The target, a DUF1127 domain-containing protein from Sulfitobacter: MATATHRNQPLAQGFGTYLSIRFQHLGAALKLAQRRRAVYRRTVNELVGLTDRELADLGIPRAHIRRVASEAAGMEN

The starting binder, a nanobody: EVQLLESGGGEVQPGGSLRLSCAASGFFIVISKMSWYRQAPGKQREWVSTIKVDGVTEYAESVKGRFTISRDNAKNTLYLQMSSLRAEDTAVYYCARERLGGPQYSPDGYDVWGQGTLVTVKP

Computed backbone of the complex, before any changes:
């Protein structure tokens, strides 16, 4: 019984390894994004709760709170 | 754990220069008002310089034109560039973070302090 020989191993093995590496990178990127979003939200919440005098004493105009929070979030690794 | 760690102190001749560093951990200096203080033997701790979140800097009159405060937010590090050093600049130098809502320029207004780094200007 002579049937067509399937191409096995190189594509299936390399493709499986390729997908596993892609999933590991995606998972790490999602975790980093989640940590940075948490830093952003916490920073915004802390700063919006300050009075205008308190913000001025720190050197943060109220209009810049989100800009400052974005910069802090970018520090998170 | 919130920490500040100063480094860069040492002995230097009059007219010389040093750069102090203050590495912060447990918080981000980009959203903090940061200051340098110094304490000479037998004297009270003296304010030296402040940098606010927006980058505005302030200096004690005794150091204006000779010292420059700066920061690298990406490295979470505060700096004090000291030049034209004099014997009167000999002191232990401290970095500090202002407590949110604390009084300005008062040591009571700062809630995190480093251990200090010694600067000696030799005669």

Residues are numbered sequentially along each chain, not by an antibody scheme. The site on the target is largely helical. From the binder's CDR1 loop, Phe28, Val30 and Ile31 cover target Val39, Thr43, Val68, Glu71, Ala72 and Met75, while Lys33 reaches target Asp57 and Leu58. CDR2 runs along target Leu58, Gly59 and Ile60, and Leu100 of CDR3 meets target Leu50 and Leu58.

All structures and binding outcomes here are computed, and none is measured. Each variant makes one swap in the template, the best binder so far.

What happens on changing valine 53 to isoleucine in CDR2?

Prediction: The modelled interaction gets much weaker. Val53 nestles against target Leu58, Ile60 and Val68, and its backbone hydrogen-bonds to that of Leu58. The variant cannot be placed reliably on the target, which may mean that this hydrophobic spot has no room for another carbon.

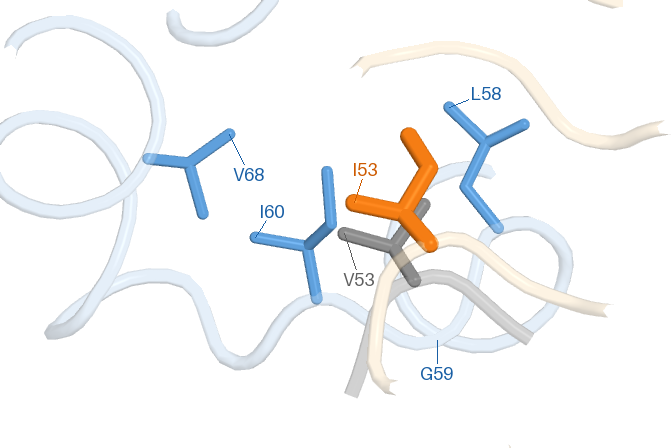
Valine 53 (gray) to isoleucine (orange), with target Leu58, Gly59, Ile60 and Val68 in blue. Throughout, dashed lines are the polar contacts of just the one model drawn; some don't hold up in repeat predictions, and the text doesn't count them.

How does the neighboring swap, aspartate 54 to glutamine, fare?

Prediction: Computed binding goes down sharply. Asp54 lies against target Gly59, their backbones hydrogen-bonded, whereas the variant has no dependable bound arrangement. Glutamine is both longer and uncharged, and this swap alone cannot separate the two effects.

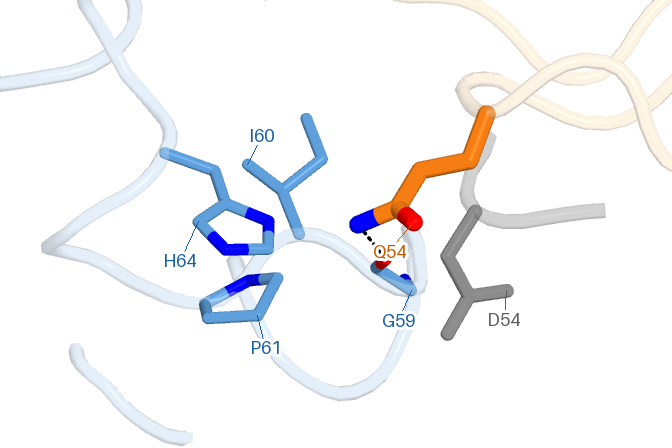
Aspartate 54 to glutamine, beside target Gly59, Ile60, Pro61 and His64.

In CDR1, what comes of changing phenylalanine 28 to histidine?

Prediction: The swap is predicted to strengthen binding, and His28 enters the template. Phenylalanine touches target Val39 and Met75. Histidine keeps Met75 and adds Glu76, to which it forms a hydrogen bond. A ring that can donate such a bond plausibly suits a place where nonpolar surface meets an acid.

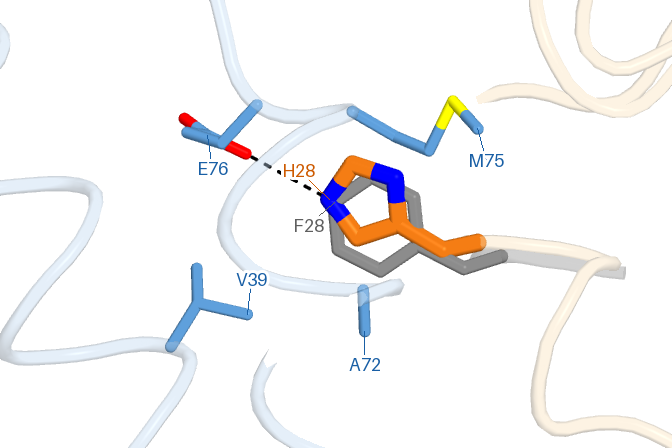
Phenylalanine 28 to histidine, with target Val39, Ala72, Met75 and Glu76.

What if a charge is reversed, with aspartate 54 to arginine?

Prediction: This variant scores far below the template. Aspartate's contact with target Gly59 gives way to an uncertain placement of the binder. Arginine, like glutamine, is longer than aspartate, so length may be the shared problem.

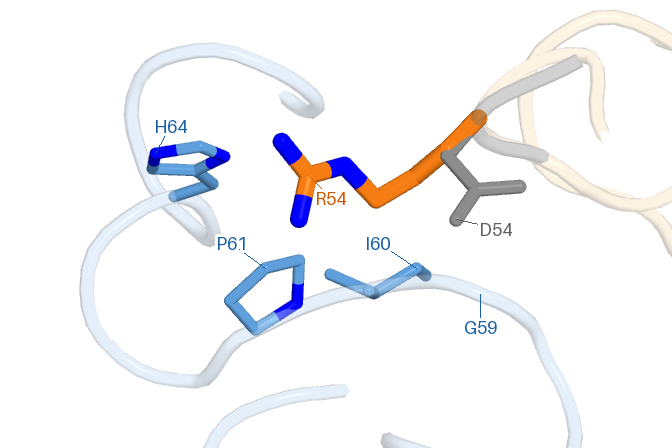
Aspartate 54 to arginine, overlaid on the template's pose near target Gly59, Ile60, Pro61 and His64.

What does histidine 28 to aspartate do?

Prediction: The modelled interface deteriorates badly. Histidine rests on target Met75 and bonds to Glu76, but aspartate yields no trustworthy complex to inspect. Losing the ring and bringing a negative charge toward Glu76 are both possible causes.

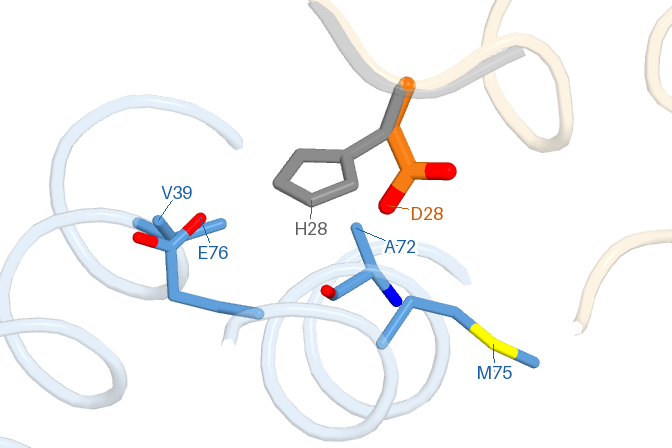
Histidine 28 to aspartate, overlaid on the template's pose near target Val39, Ala72, Met75 and Glu76.

Turning to CDR3, how does leucine 100 to proline compare?

Prediction: Computed binding goes up, and Pro100 is carried forward. Both residues sit against target Leu50 and Leu58, and binder Ile31 loses touch with target Ala72, so the contacts do not explain the gain. Proline restricts the backbone and might steady the loop.

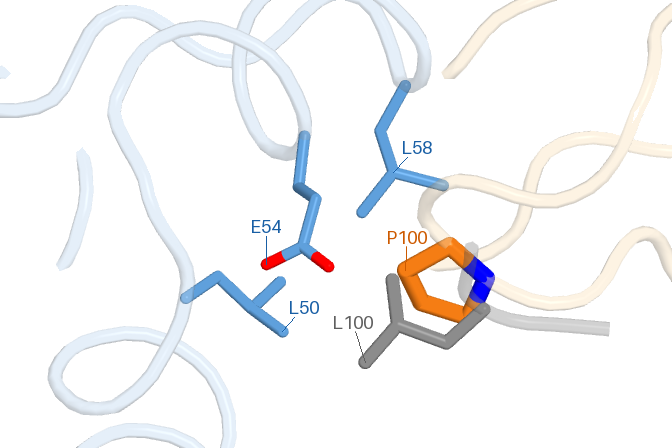
Leucine 100 to proline, with target Leu50, Glu54 and Leu58.

What follows from glutamate 98 to alanine, in the same loop?

Prediction: The modelled interface improves, and Ala98 joins the template. Neither residue has a lasting contact with the target, but things shift around target Asp57. Binder Gly101 gains a backbone hydrogen bond to it, and binder Lys33 now leans on it instead of bonding to its backbone. The benefit seems indirect, perhaps from resettling the loop or removing a negative charge from a binder that faces an acidic patch.

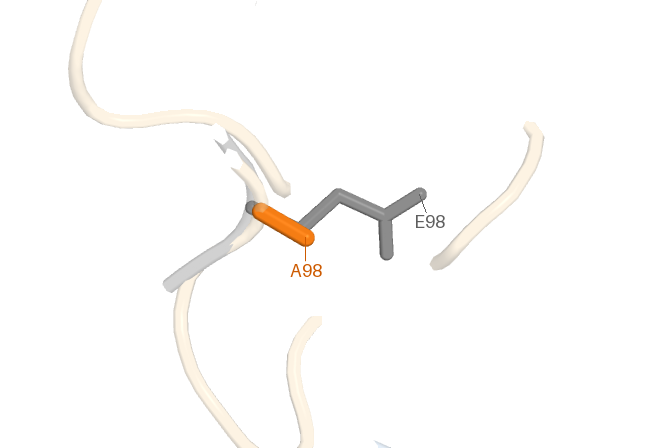
Glutamate 98 to alanine, with no target residue near enough to show.

Back in CDR1, what is the effect of valine 30 to isoleucine?

Prediction: Computed binding is about level, so Val30 stays. Isoleucine keeps target Glu71 and Ala72 and also reaches Met75, while binder His28 loses a contact it has with Ala72 in this template. The gain and loss may cancel.

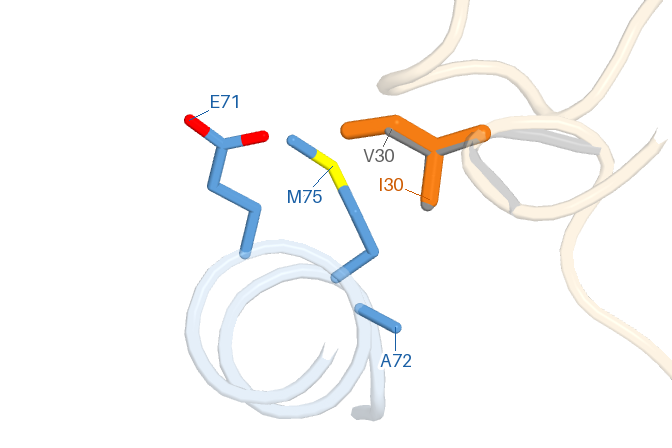
Valine 30 to isoleucine, against target Glu71, Ala72 and Met75.

Where does glutamine 104 to histidine, in CDR3, rank?

Prediction: It scores about the same as the template and is not kept. Glutamine only grazes target Asp57, whereas histidine hydrogen-bonds to it. Polar groups give up water to pair with each other, which could leave little net benefit.

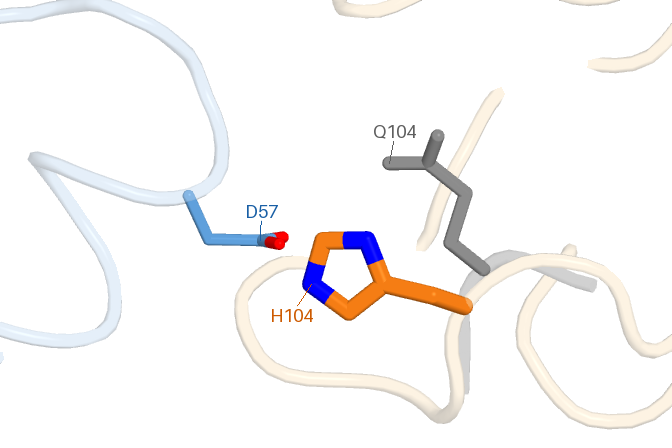
Glutamine 104 to histidine, next to target Asp57.

How does the binder respond to changing aspartate 54 to isoleucine?

Prediction: The swap is predicted to weaken binding greatly. In the current template, Asp54 simply rests on target Gly59. Isoleucine does so too and adds a bond between the backbones, though binder framework residue Asn73 loses contact with target Met75. These changes hardly account for so large a drop. A branched, nonpolar side chain may fit this part of the loop poorly.

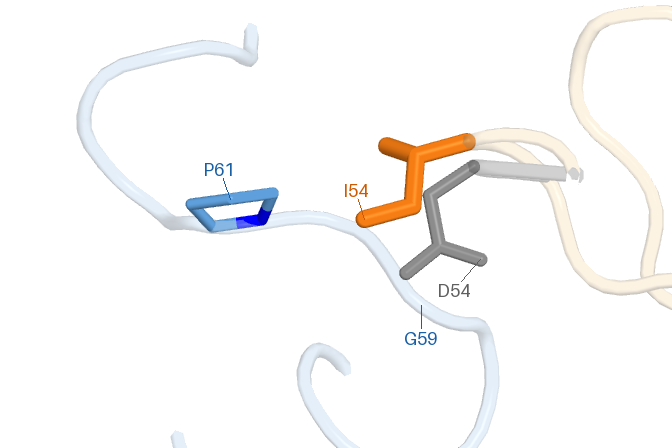
Aspartate 54 to isoleucine, near target Gly59 and Pro61.

What about histidine 28 to alanine?

Prediction: The modelled interaction gets weaker. His28 by now spans target Val39, Ala72, Met75 and Glu76, still hydrogen-bonded to the last. Alanine's methyl group just brushes Ala72, so the lost packing and bond are the likely cost.

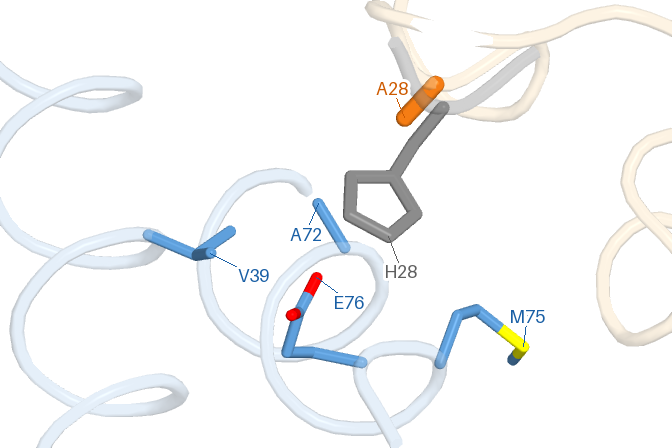
Histidine 28 to alanine, facing target Val39, Ala72, Met75 and Glu76.

What results from changing aspartate 54 to asparagine?

Prediction: Computed binding hardly moves, and Asp54 remains. Asparagine keeps the contact with target Gly59 and bonds to it backbone to backbone. Isoleucine has that bond too, so it cannot be what decides the outcome. Asparagine is nearly aspartate's shape without the charge, suggesting that a short polar side chain is what matters.

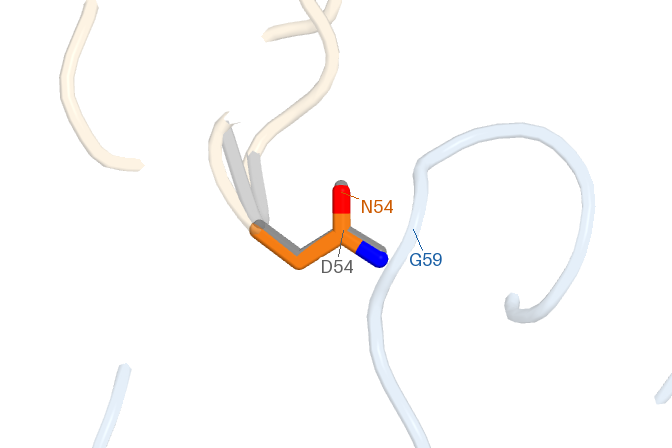
Aspartate 54 to asparagine, beside target Gly59.

How does histidine 28 to isoleucine turn out?

Prediction: Computed binding goes down steeply. Of the target surface that histidine covers, isoleucine retains only Ala72, and its side chain cannot bond to Glu76. Taken with phenylalanine, aspartate and alanine, this suggests that the position rewards a flat ring combined with a hydrogen bond donor.

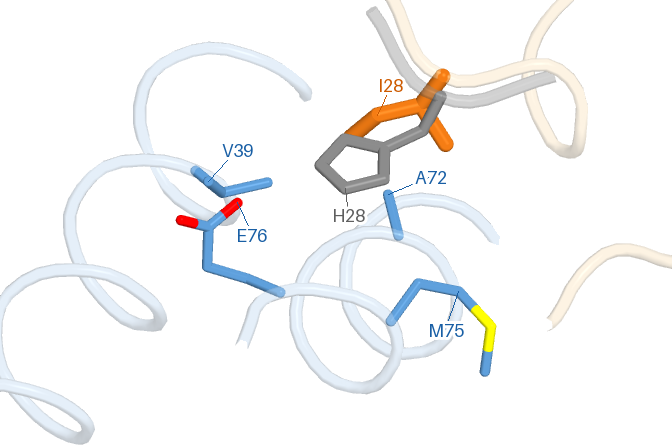
Histidine 28 to isoleucine, among target Val39, Ala72, Met75 and Glu76.

In CDR2, what does lysine 52 to proline bring?

Prediction: The modelled interaction is essentially unchanged, and the template keeps Lys52. Lysine lies along target Leu58 and Gly59, which proline scarcely reaches. That packing apparently contributes little, or proline's stiffness makes up for it.

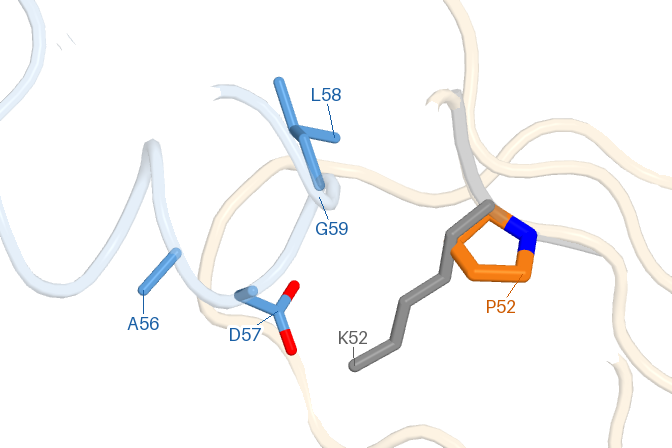
Lysine 52 to proline, with target Ala56, Asp57, Leu58 and Gly59.

What happens when CDR3 takes the swap glycine 101 to aspartate?

Prediction: The variant roughly ties with the template, which retains Gly101. The backbone hydrogen bond to target Asp57 survives, and the new side chain meets target Arg53 and Glu54, forming a salt bridge with the arginine. However, it also sits near the like charge of Asp57, and binder Lys33 loses its packing there. Attraction and repulsion probably offset each other.

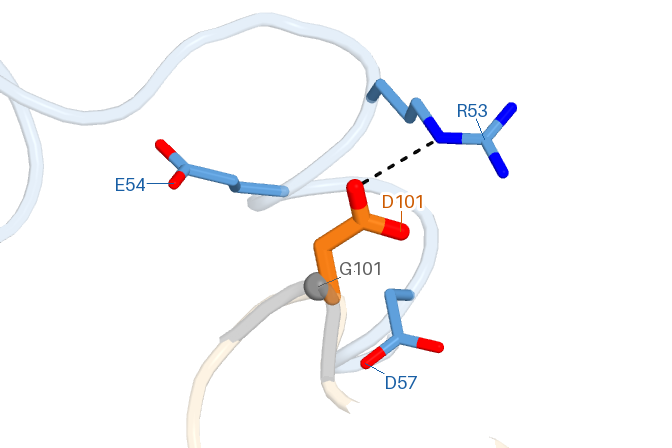
Glycine 101 to aspartate, near target Arg53, Glu54 and Asp57.

How does proline 100 to tryptophan compare with the template?

Prediction: It scores far below. Proline fits against target Leu50, Glu54 and Leu58, while tryptophan contacts Thr43, Glu46, Leu47 and Leu58. Elsewhere, binder Ile31 gains target Ala72, and binder Lys52 and Gln104 gain target Asp57. Yet binder His28 and Val30 both lose Ala72, and His28 no longer bonds to target Glu76. The bulky ring seems to shift the binder at the expense of CDR1.

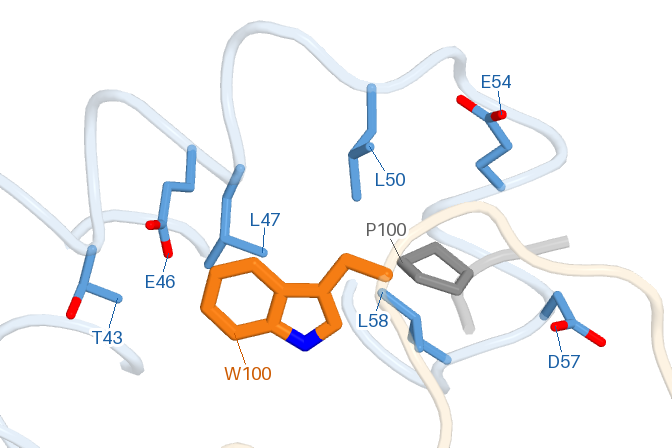
Proline 100 to tryptophan, with target residues including Thr43, Glu46, Leu47, Leu50 and Leu58.

What is the outcome of glycine 102 to arginine?

Prediction: Computed binding holds about steady, and the swap is not adopted. Either residue makes only glancing contact with target Asp57, so the added positive charge appears to find no close partner.

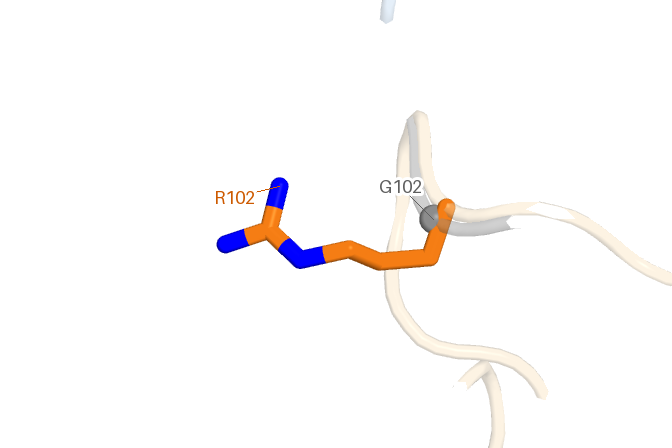
Glycine 102 to arginine, with no target residue within drawing range.

And arginine 99 to lysine, also in CDR3?

Prediction: The modelled interface is much as before, so Arg99 stays. Both side chains are positive and merely skim target Asp57, as fits a peripheral position.

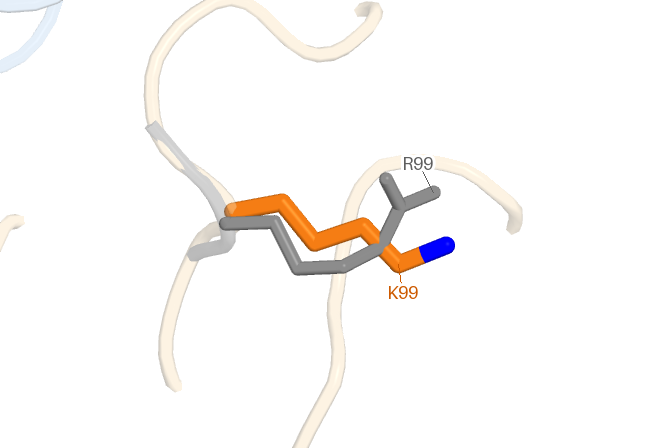
Arginine 99 to lysine, with no target residue close enough to appear.

What does aspartate 54 to arginine do now that the template carries Pro100 and Ala98?

Prediction: The modelled interaction again gets far weaker. This time arginine can be placed, touching target Pro61 as well as the Gly59 that aspartate contacts. The wider contact does not explain the loss, but the result agrees with a preference for a short polar residue.

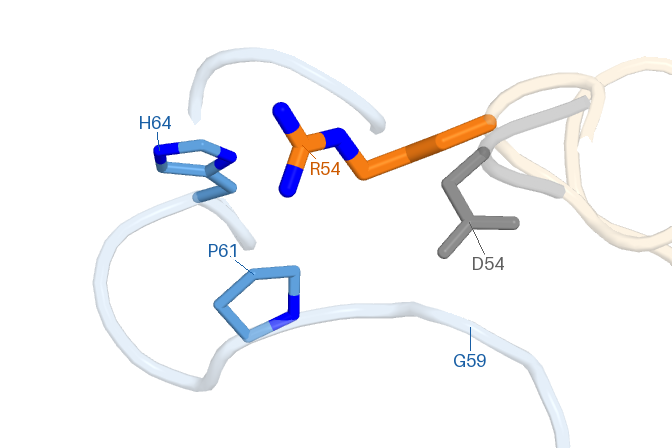
Aspartate 54 to arginine, beside target Gly59, Pro61 and His64.

The best design combines phenylalanine 28 to histidine, leucine 100 to proline and glutamate 98 to alanine. Its predicted binding is far above that of the start, and its interface is modelled with confidence.

Its sequence is: EVQLLESGGGEVQPGGSLRLSCAASGFHIVISKMSWYRQAPGKQREWVSTIKVDGVTEYAESVKGRFTISRDNAKNTLYLQMSSLRAEDTAVYYCARARPGGPQYSPDGYDVWGQGTLVTVKP

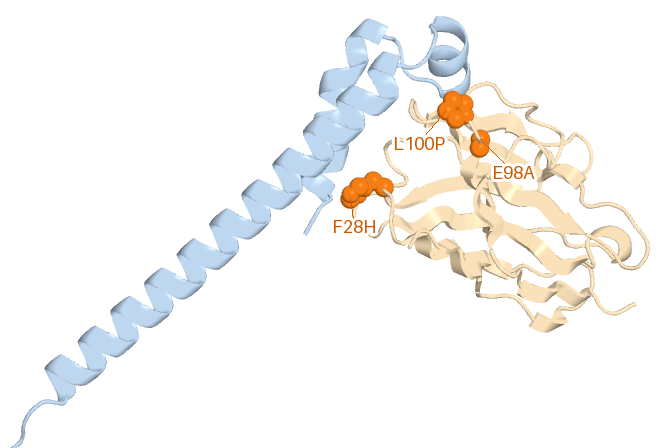
The whole final complex, with the target pale blue, the binder pale orange and the side chains that differ from the start as orange spheres.

Against this target, the predictions favor histidine at binder position 28, where it covers target Val39, Ala72 and Met75 and hydrogen-bonds to Glu76. Nearby, the binder presents medium-sized nonpolar residues: valine or isoleucine at 30 against target Glu71 and Ala72, and Ile31 against target Thr43 and Val68. In CDR2, the favored residues are valine at 53, against target Leu58, Ile60 and Val68, and aspartate or asparagine at 54, beside target Gly59.

In CDR3, the predictions favor compact proline at 100, over target Leu50, Glu54 and Leu58, and alanine over glutamate at 98. Target Asp57 is held by a salt bridge from binder Lys33 and a backbone hydrogen bond from binder Gly101. The swaps tried at 52, 99, 101, 102 and 104 leave computed binding about level, even when they add a polar contact. The choices the predictions disfavor are isoleucine at 53, long or branched nonpolar side chains at 54, tryptophan at 100, and giving up the polar ring at 28.